Q: How can a small protein grip a site where greasy side chains lie among arginines and exposed backbone? The target is a C-type lysozyme inhibitor domain-containing protein from Brevundimonas.

Target sequence: MQTRAQDAQTARRRTGAEIQEGILTRTVRAVYLCNNGERLSVDFDNARQMATVRQVSGKAVDLRQQRAADGIWYTASGYELRGEGAMATWTAENLEPTTCRAVD

Starting minibinder, 72 residues: QDENGNYVYTSTIEVDGKSYPVKIRQEDDGIWVSIEGYPPMEFELDEPIEFSDEIAEIIAKAALEQAKRIFQ

Backbone model:
Amino acid sequence: MQTRAQDAQTARRRTGAEIQEGILTRTVRAVYLCNNGERLSVDFDNARQMATVRQVSGKAVDLRQQRAADGIWYTASGYELRGEGAMATWTAENLEPTTCRAVD
Amino acid sequence: QDENGNYVYTSTIEVDGKSYPVKIRQEDDGIWVSIEGYPPMEFELDEPIEFSDEIAEIIAKAALEQAKRIFQ
């Protein structure tokens, strides 16, 4: 374990291993624009096998990962996010499914 | 590889004998990583990263691993 002074110097210069671990352990965020006008901010938490979908309204819904051969599949009661590559279909309770595209 | 005042890296990484074109854009408290074939990804960071060619490659490879875990 590094000393306090070494930790401060390391924090200022960050090592490659620290950067790598930070990326591998953090949630991954993607933004989708949907055909129905919705914009979704999705946080993928692979460690918990969950995704949190935030809508423009500020409403956030936690979805649980389902097993898929390719791409993503996350569900909760009345909600589904399923897709491959940069494309996904978003279903919110009582609404028609809509096609969404990931953007930067 | 600075462009328009933002840190932007464009590179190709090789993993398991395959090449992946990658773009990394750093903002104040996060980075965007775009890897061909995967959705653009944002990683929130507490502090800016001092970029070098070595650090950019580390970021790209870690982001690719996360992309494979999540979007495969």

A: It has to cover nonpolar surface while giving partners to the polar groups it buries. The starting design pairs a strand with the target's backbone at R29 and lays a helix across the target's I19, I23 and L24. All structures and outcomes here are computed, not measured. Each candidate carries edits to the parent, the best binder so far.

Q: What comes of D to A at position 46 with I to K at position 70?

A: The candidate is far less likely to bind, by the model, and has no reliable placement. In the parent, binder D46 forms a salt bridge with target R26, and binder I70 rests against target V28, F44 and N46. Alanine cannot keep the bridge, and lysine brings charge to a largely nonpolar patch. Either could be responsible.

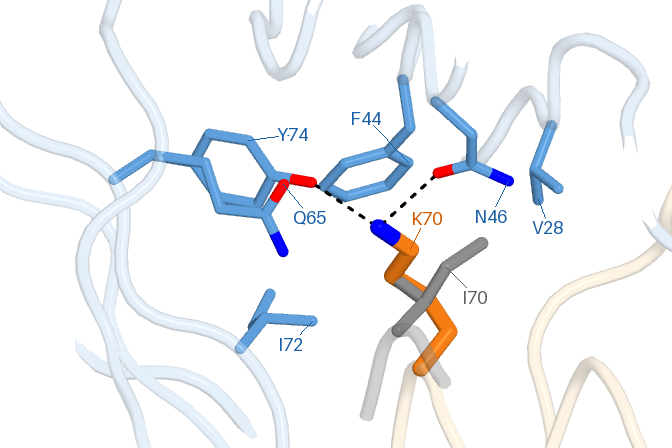
I to K at binder position 70 near target V28, F44 and N46, with the old side chain gray, the new one orange and the target's residues blue. Here and below, any dashes link polar atoms that lie close in one sampled model; some don't hold up in repeat predictions, and the text doesn't count them.

Q: And P to E at position 48, I to T at 58 and I to E at 59?

A: This ranks far lower, with no dependable bound structure. Loop residue P48 only grazes target R14, but the two helix isoleucines cover target G16, I19, Q20 and I23. Making both polar probably spoils that helix-to-helix packing.

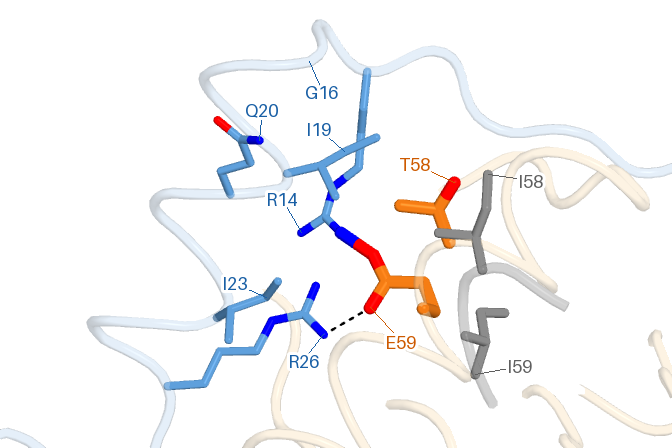
I to T at 58 and I to E at 59, near target G16, I19, Q20 and I23.

Q: What about E to L at position 42 with I to E at 55?

A: It comes out ahead in the prediction and becomes the parent. On the binder's strand, L42 keeps the backbone pairing with target R29 and may suit the nonpolar stem of that arginine. In the helix, E55 still touches target I19 and adds a salt bridge to target R14, although binder E47 and I49 lose their contacts. Either edit could explain the gain.

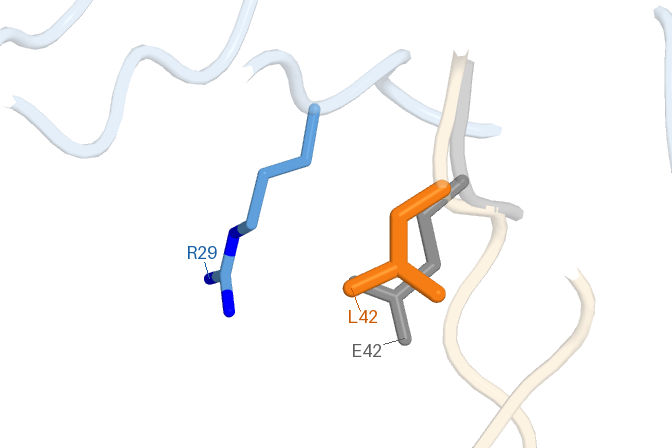
E to L at 42, beside target R29.

Q: Suppose we take Y to W at position 9 and E to I at 55?

A: The ranking is about level, so the parent stays. Strand position 9 makes no lasting target contact either way. I55 gives up the bridge to target R14, while binder I49 regains target I19. The bridge looks dispensable, which hints that position 42 drove the earlier gain.

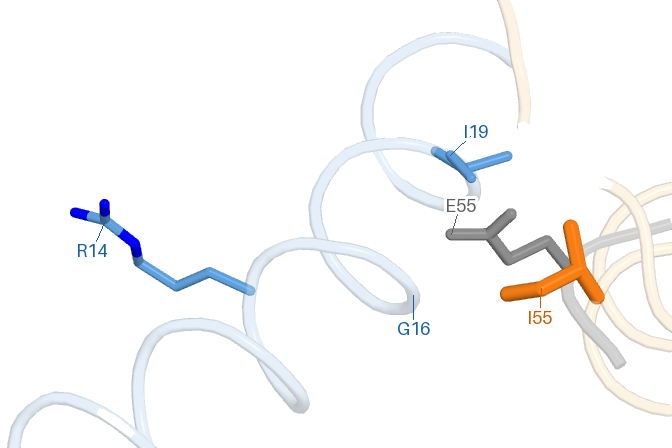
E to I at 55, near target R14, G16 and I19.

Q: How does L to I at position 42 fare with E to L at 50?

A: Predicted binding is essentially unchanged, and neither edit is kept. I42 meets target R29 as leucine did. Loop position 50 loses a backbone hydrogen bond to target R14, and binder P40 leaves the target's tail, without evident net cost.

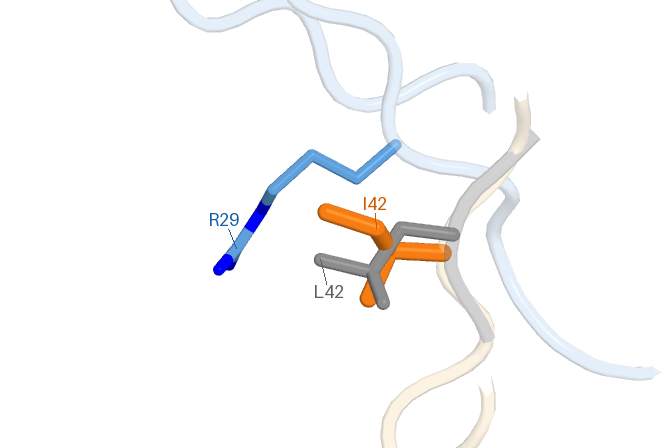
L to I at 42, beside target R29.

Q: And Y to W at position 9 with L to F at 42?

A: This pair is predicted to bind more tightly, and both edits carry forward. W9 stays off the interface, and F42 keeps the same contacts with target R29. An aromatic ring can lie favorably against arginine, making F42 the likelier cause, though it is not tested alone.

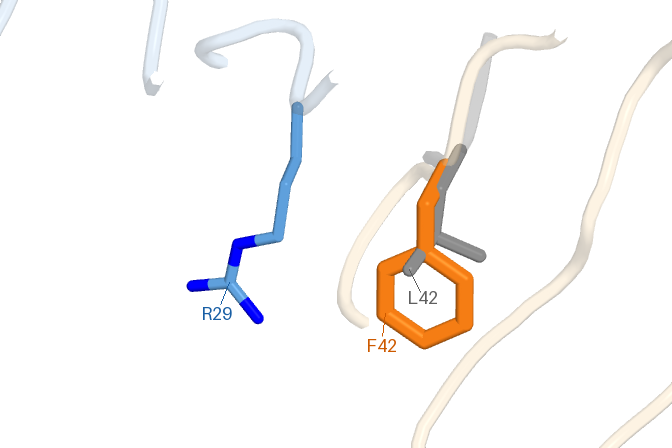
L to F at 42, beside target R29.

Q: What follows from E to I at position 55 with R to K at 69?

A: It ties with the parent, roughly, and is set aside. Either residue at 55 touches target I19, and helix position 69 merely brushes the target. Binder E47 and P48 gain backbone hydrogen bonds to target R14, to no clear benefit.

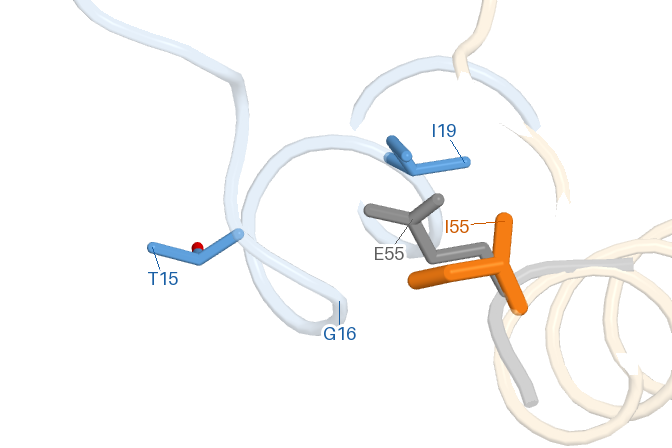
E to I at 55, near target T15, G16 and I19.

Q: Now Q to P at position 1, S to D at 11 and E to I at 55?

A: The candidate ranks higher and is the new parent. Neither the first residue nor strand position 11 holds a target contact. With I55, binder E47 and P48 bond to target R14 and binder I49 meets target I19, just as in the preceding tie. The contacts therefore leave this gain unexplained.

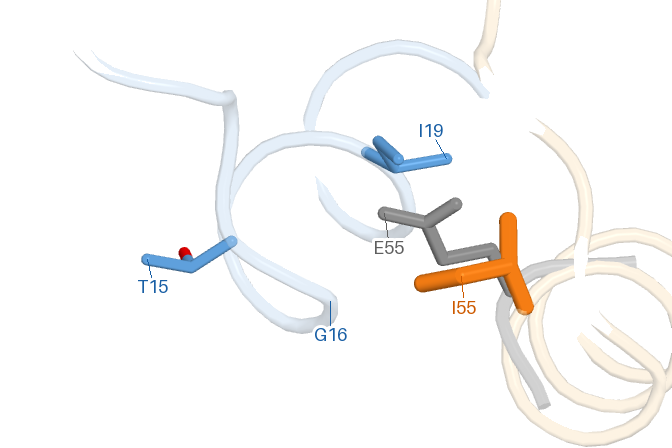
E to I at 55, with target T15, G16 and I19.

Q: What about F to P at position 43, E to K at 44 and Q to I at 72?

A: It falls far behind in the prediction, and the model cannot place it with confidence. Binder F43 normally covers target I23 and V28, while binder E44 bonds to the backbone at target R26 and bridges to target R29. Proline probably disrupts the strand, and lysine would repel the arginine. The binder's terminal Q72 had little contact to lose.

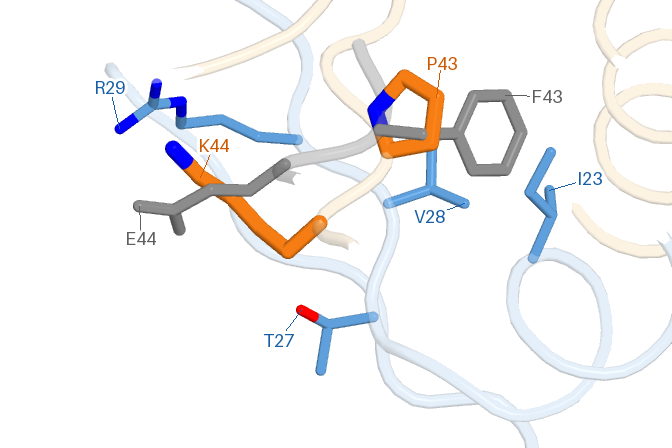
F to P at 43 and E to K at 44, near target I23, V28 and R29.

Q: And P to F at position 40 with Q to K at 66?

A: Binding is predicted to be much weaker. In the helix, Q66 hydrogen bonds to the target backbone at I23, L24 and R26, and lysine keeps only the latter two. Loop residue P40 lies against target A102, V103 and D104, whereas phenylalanine reaches only D104. Both losses may contribute.

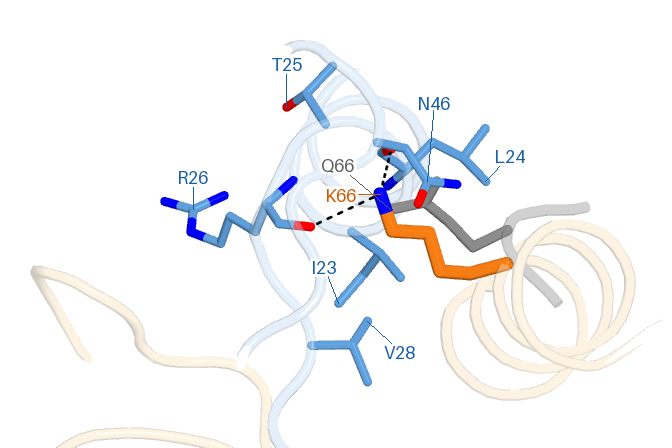
Q to K at 66, near target I23, L24 and R26.

Q: How about E to N at position 47 with I to E at 70?

A: The model finds it less likely to bind. Loop residue N47 loses the backbone bond to target R14. E70 keeps isoleucine's neighbors and adds hydrogen bonds to target Y74 and the backbone of target N46. Those may not repay the cost of burying a charge.

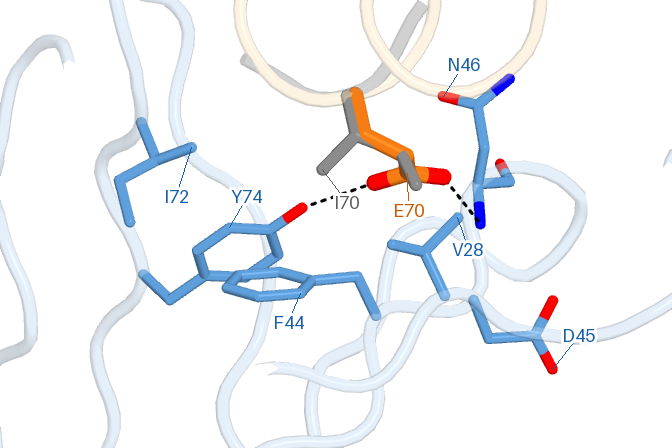
I to E at 70, near target V28, F44, N46 and Y74.

Q: What happens with R to T at position 25 and Q to G at 66?

A: The ranking drops a long way. Binder R25, on a strand, loses only a glancing touch with target D104. G66 loses all of glutamine's backbone bonds and its packing against target L24 and V28, and glycine may also loosen the helix, so it is the stronger suspect.

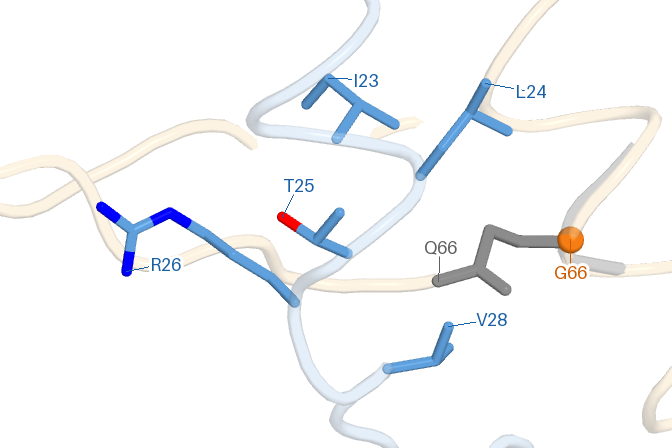
Q to G at 66, near target I23, L24, R26 and V28.

Q: And Q to E at position 26 with F to D at 42?

A: This comes out behind. Binder position 26 sits on a strand without steady target contact. D42 preserves the backbone pairing but no longer lies against target R29, and forms no salt bridge with it. Covering this arginine seems to matter more than offering an opposite charge.

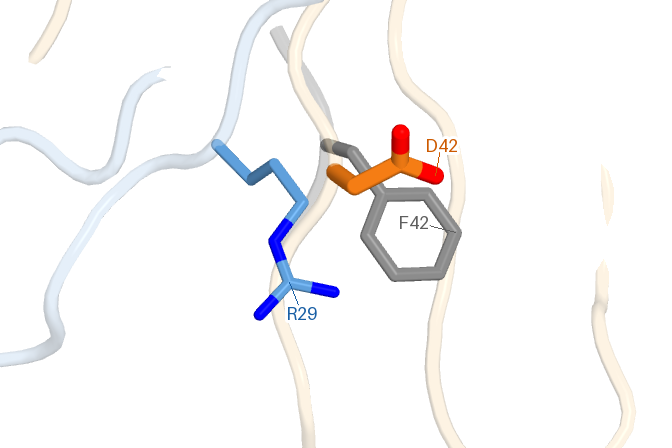
F to D at 42, beside target R29.

Q: What of F to L at position 43, E to W at 44 and I to Q at 70?

A: It is much less likely to bind, by the model, and its docking is uncertain. The edits shrink the cover over target I23 and V28, remove the acid facing target R29, and put an amide by target F44. Their effects cannot be separated.

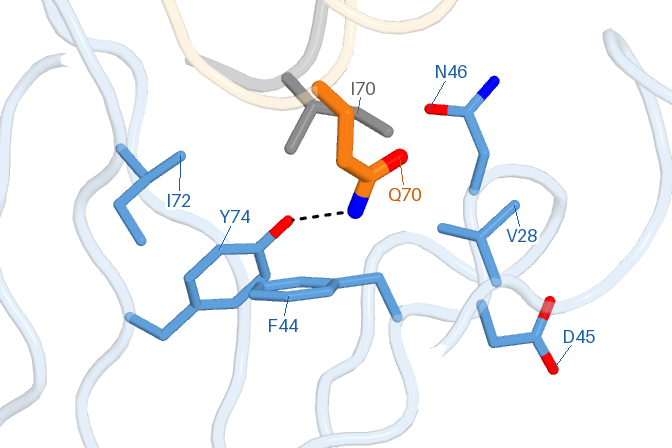
I to Q at 70, near target V28, F44 and N46.

Q: Then M to W at position 41, F to D at 42 and F to I at 71?

A: That ranks far lower, with no trustworthy complex. In the parent, strand residue M41 touches target V28, and F71 at the helix end sits against target F44 and I72. D42 appeared earlier with a smaller loss, so crowding at 41 or losing the ring at 71 probably adds to the damage.

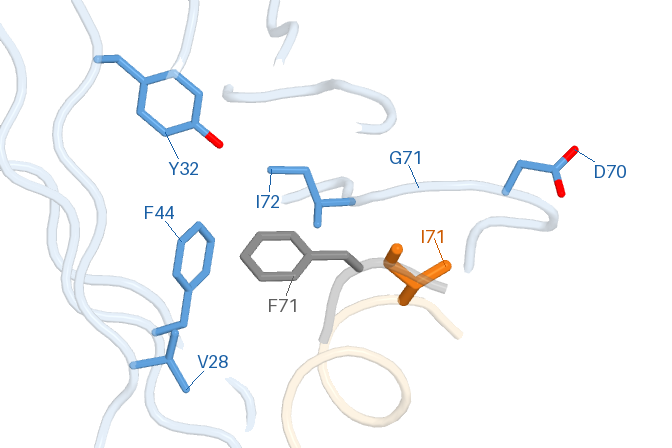
F to I at 71, near target V28, F44 and I72.

Q: How do E to Y at position 50 and A to I at 63 do?

A: They are predicted to bind more weakly. Y50 trades a salt bridge with target R13 for a hydrogen bond and packing, and helix residue I63 presses on target I23, which alanine hardly reached. Lost charge pairing or crowding could outweigh the added contact.

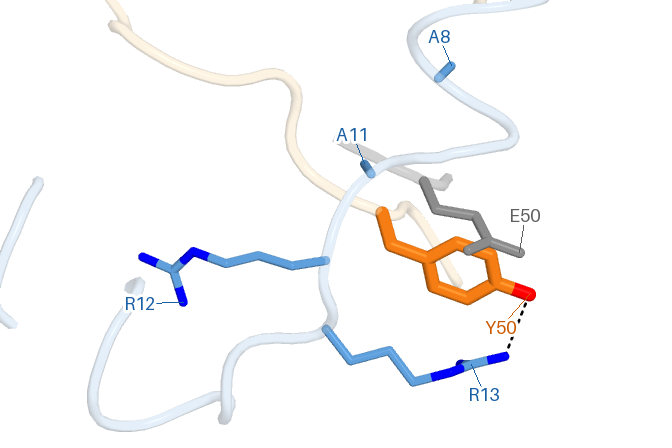
E to Y at 50, near target R12 and R13.

Q: And A to L at position 62 with F to W at 71?

A: The candidate ranks below the parent. W71 adds contact with target A30 and a hydrogen bond to target Y32. However, helix residue L62 loses target I23, and the binder's loop loses its backbone bonds to target R14. The added bulk may nudge the helices apart.

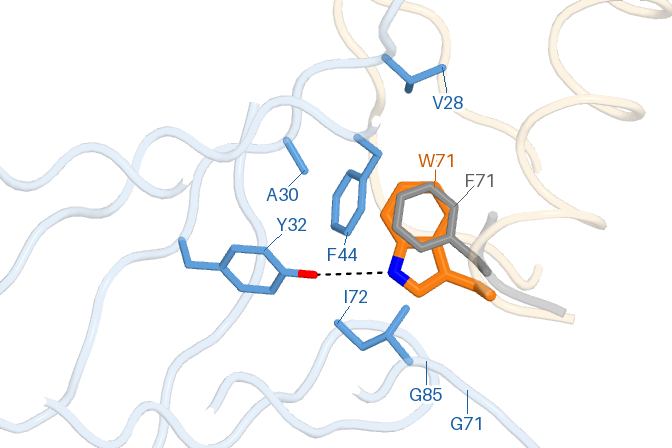
F to W at 71, near target A30, Y32, F44 and I72.

Q: What about E to P at position 47 with I to F at 70?

A: It comes out far behind. P47 retains the backbone bond to target R14, and F70 keeps isoleucine's neighbors while adding target D45. Contacts alone do not explain the drop, though the ring may fit poorly or proline may strain the loop.

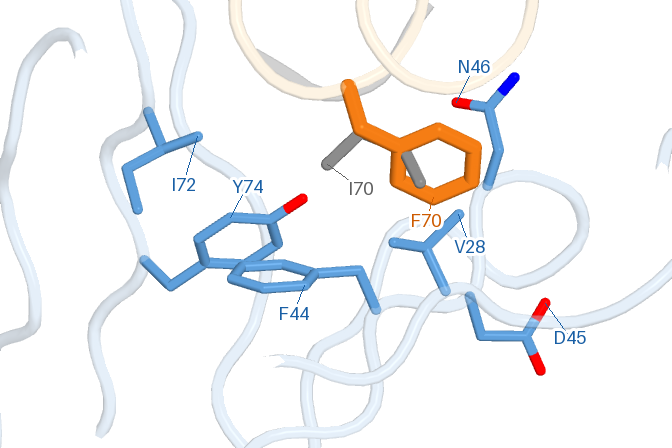
I to F at 70, near target V28, F44, D45 and N46.

Q: And F to W at position 42 with I to K at 70?

A: Much weaker binding is predicted, and no convincing arrangement emerges. The parent's F42 covers target R29, and its I70 meets target V28 and F44. Both candidates with K70 fare this way, which points toward lysine and leaves W42 hard to judge.

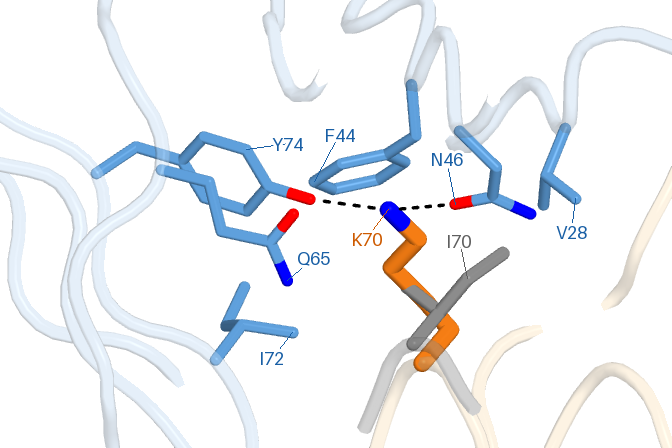
I to K at 70, near target V28, F44 and N46.

Q: Which design is best overall?

A: The one combining P1, W9, D11 and F42, with position 55 back at isoleucine. It ranks far above the start and has a confidently predicted interface.

Final sequence: PDENGNYVWTDTIEVDGKSYPVKIRQEDDGIWVSIEGYPPMFFELDEPIEFSDEIAEIIAKAALEQAKRIFQ

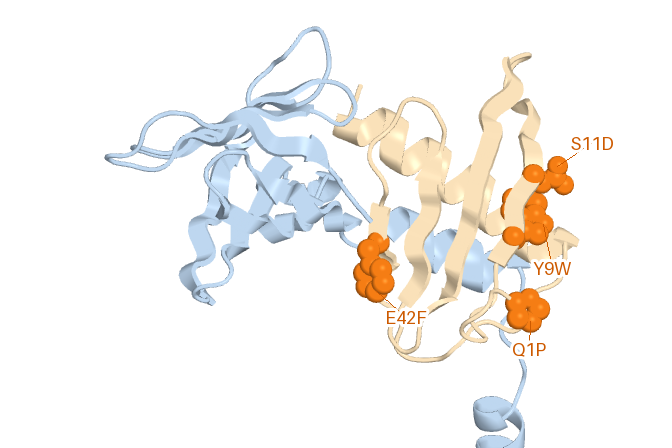
The final complex, with the target pale blue, the binder pale orange and side chains that differ from the start as orange spheres.

Q: So what does this target want from a binder?

A: The predictions favor a strand paired with target R29, carrying nonpolar M41 and F43, an aromatic F42 over the arginine and an acidic E44 beside it. On the binder's helix, they favor nonpolar I58 and I59, small residues at 62 and 63, Q66 to bond with the target's backbone, and I70 with F71 against target F44. Position 55 tolerates isoleucine or glutamate.

Since the edits come in groups, individual preferences are inferences. The predictions argue against proline in the pairing strand, aspartate at 42, lysine or glycine at 66, and charged, polar or aromatic replacements at 70. They also discourage adding bulk simply to make more contacts.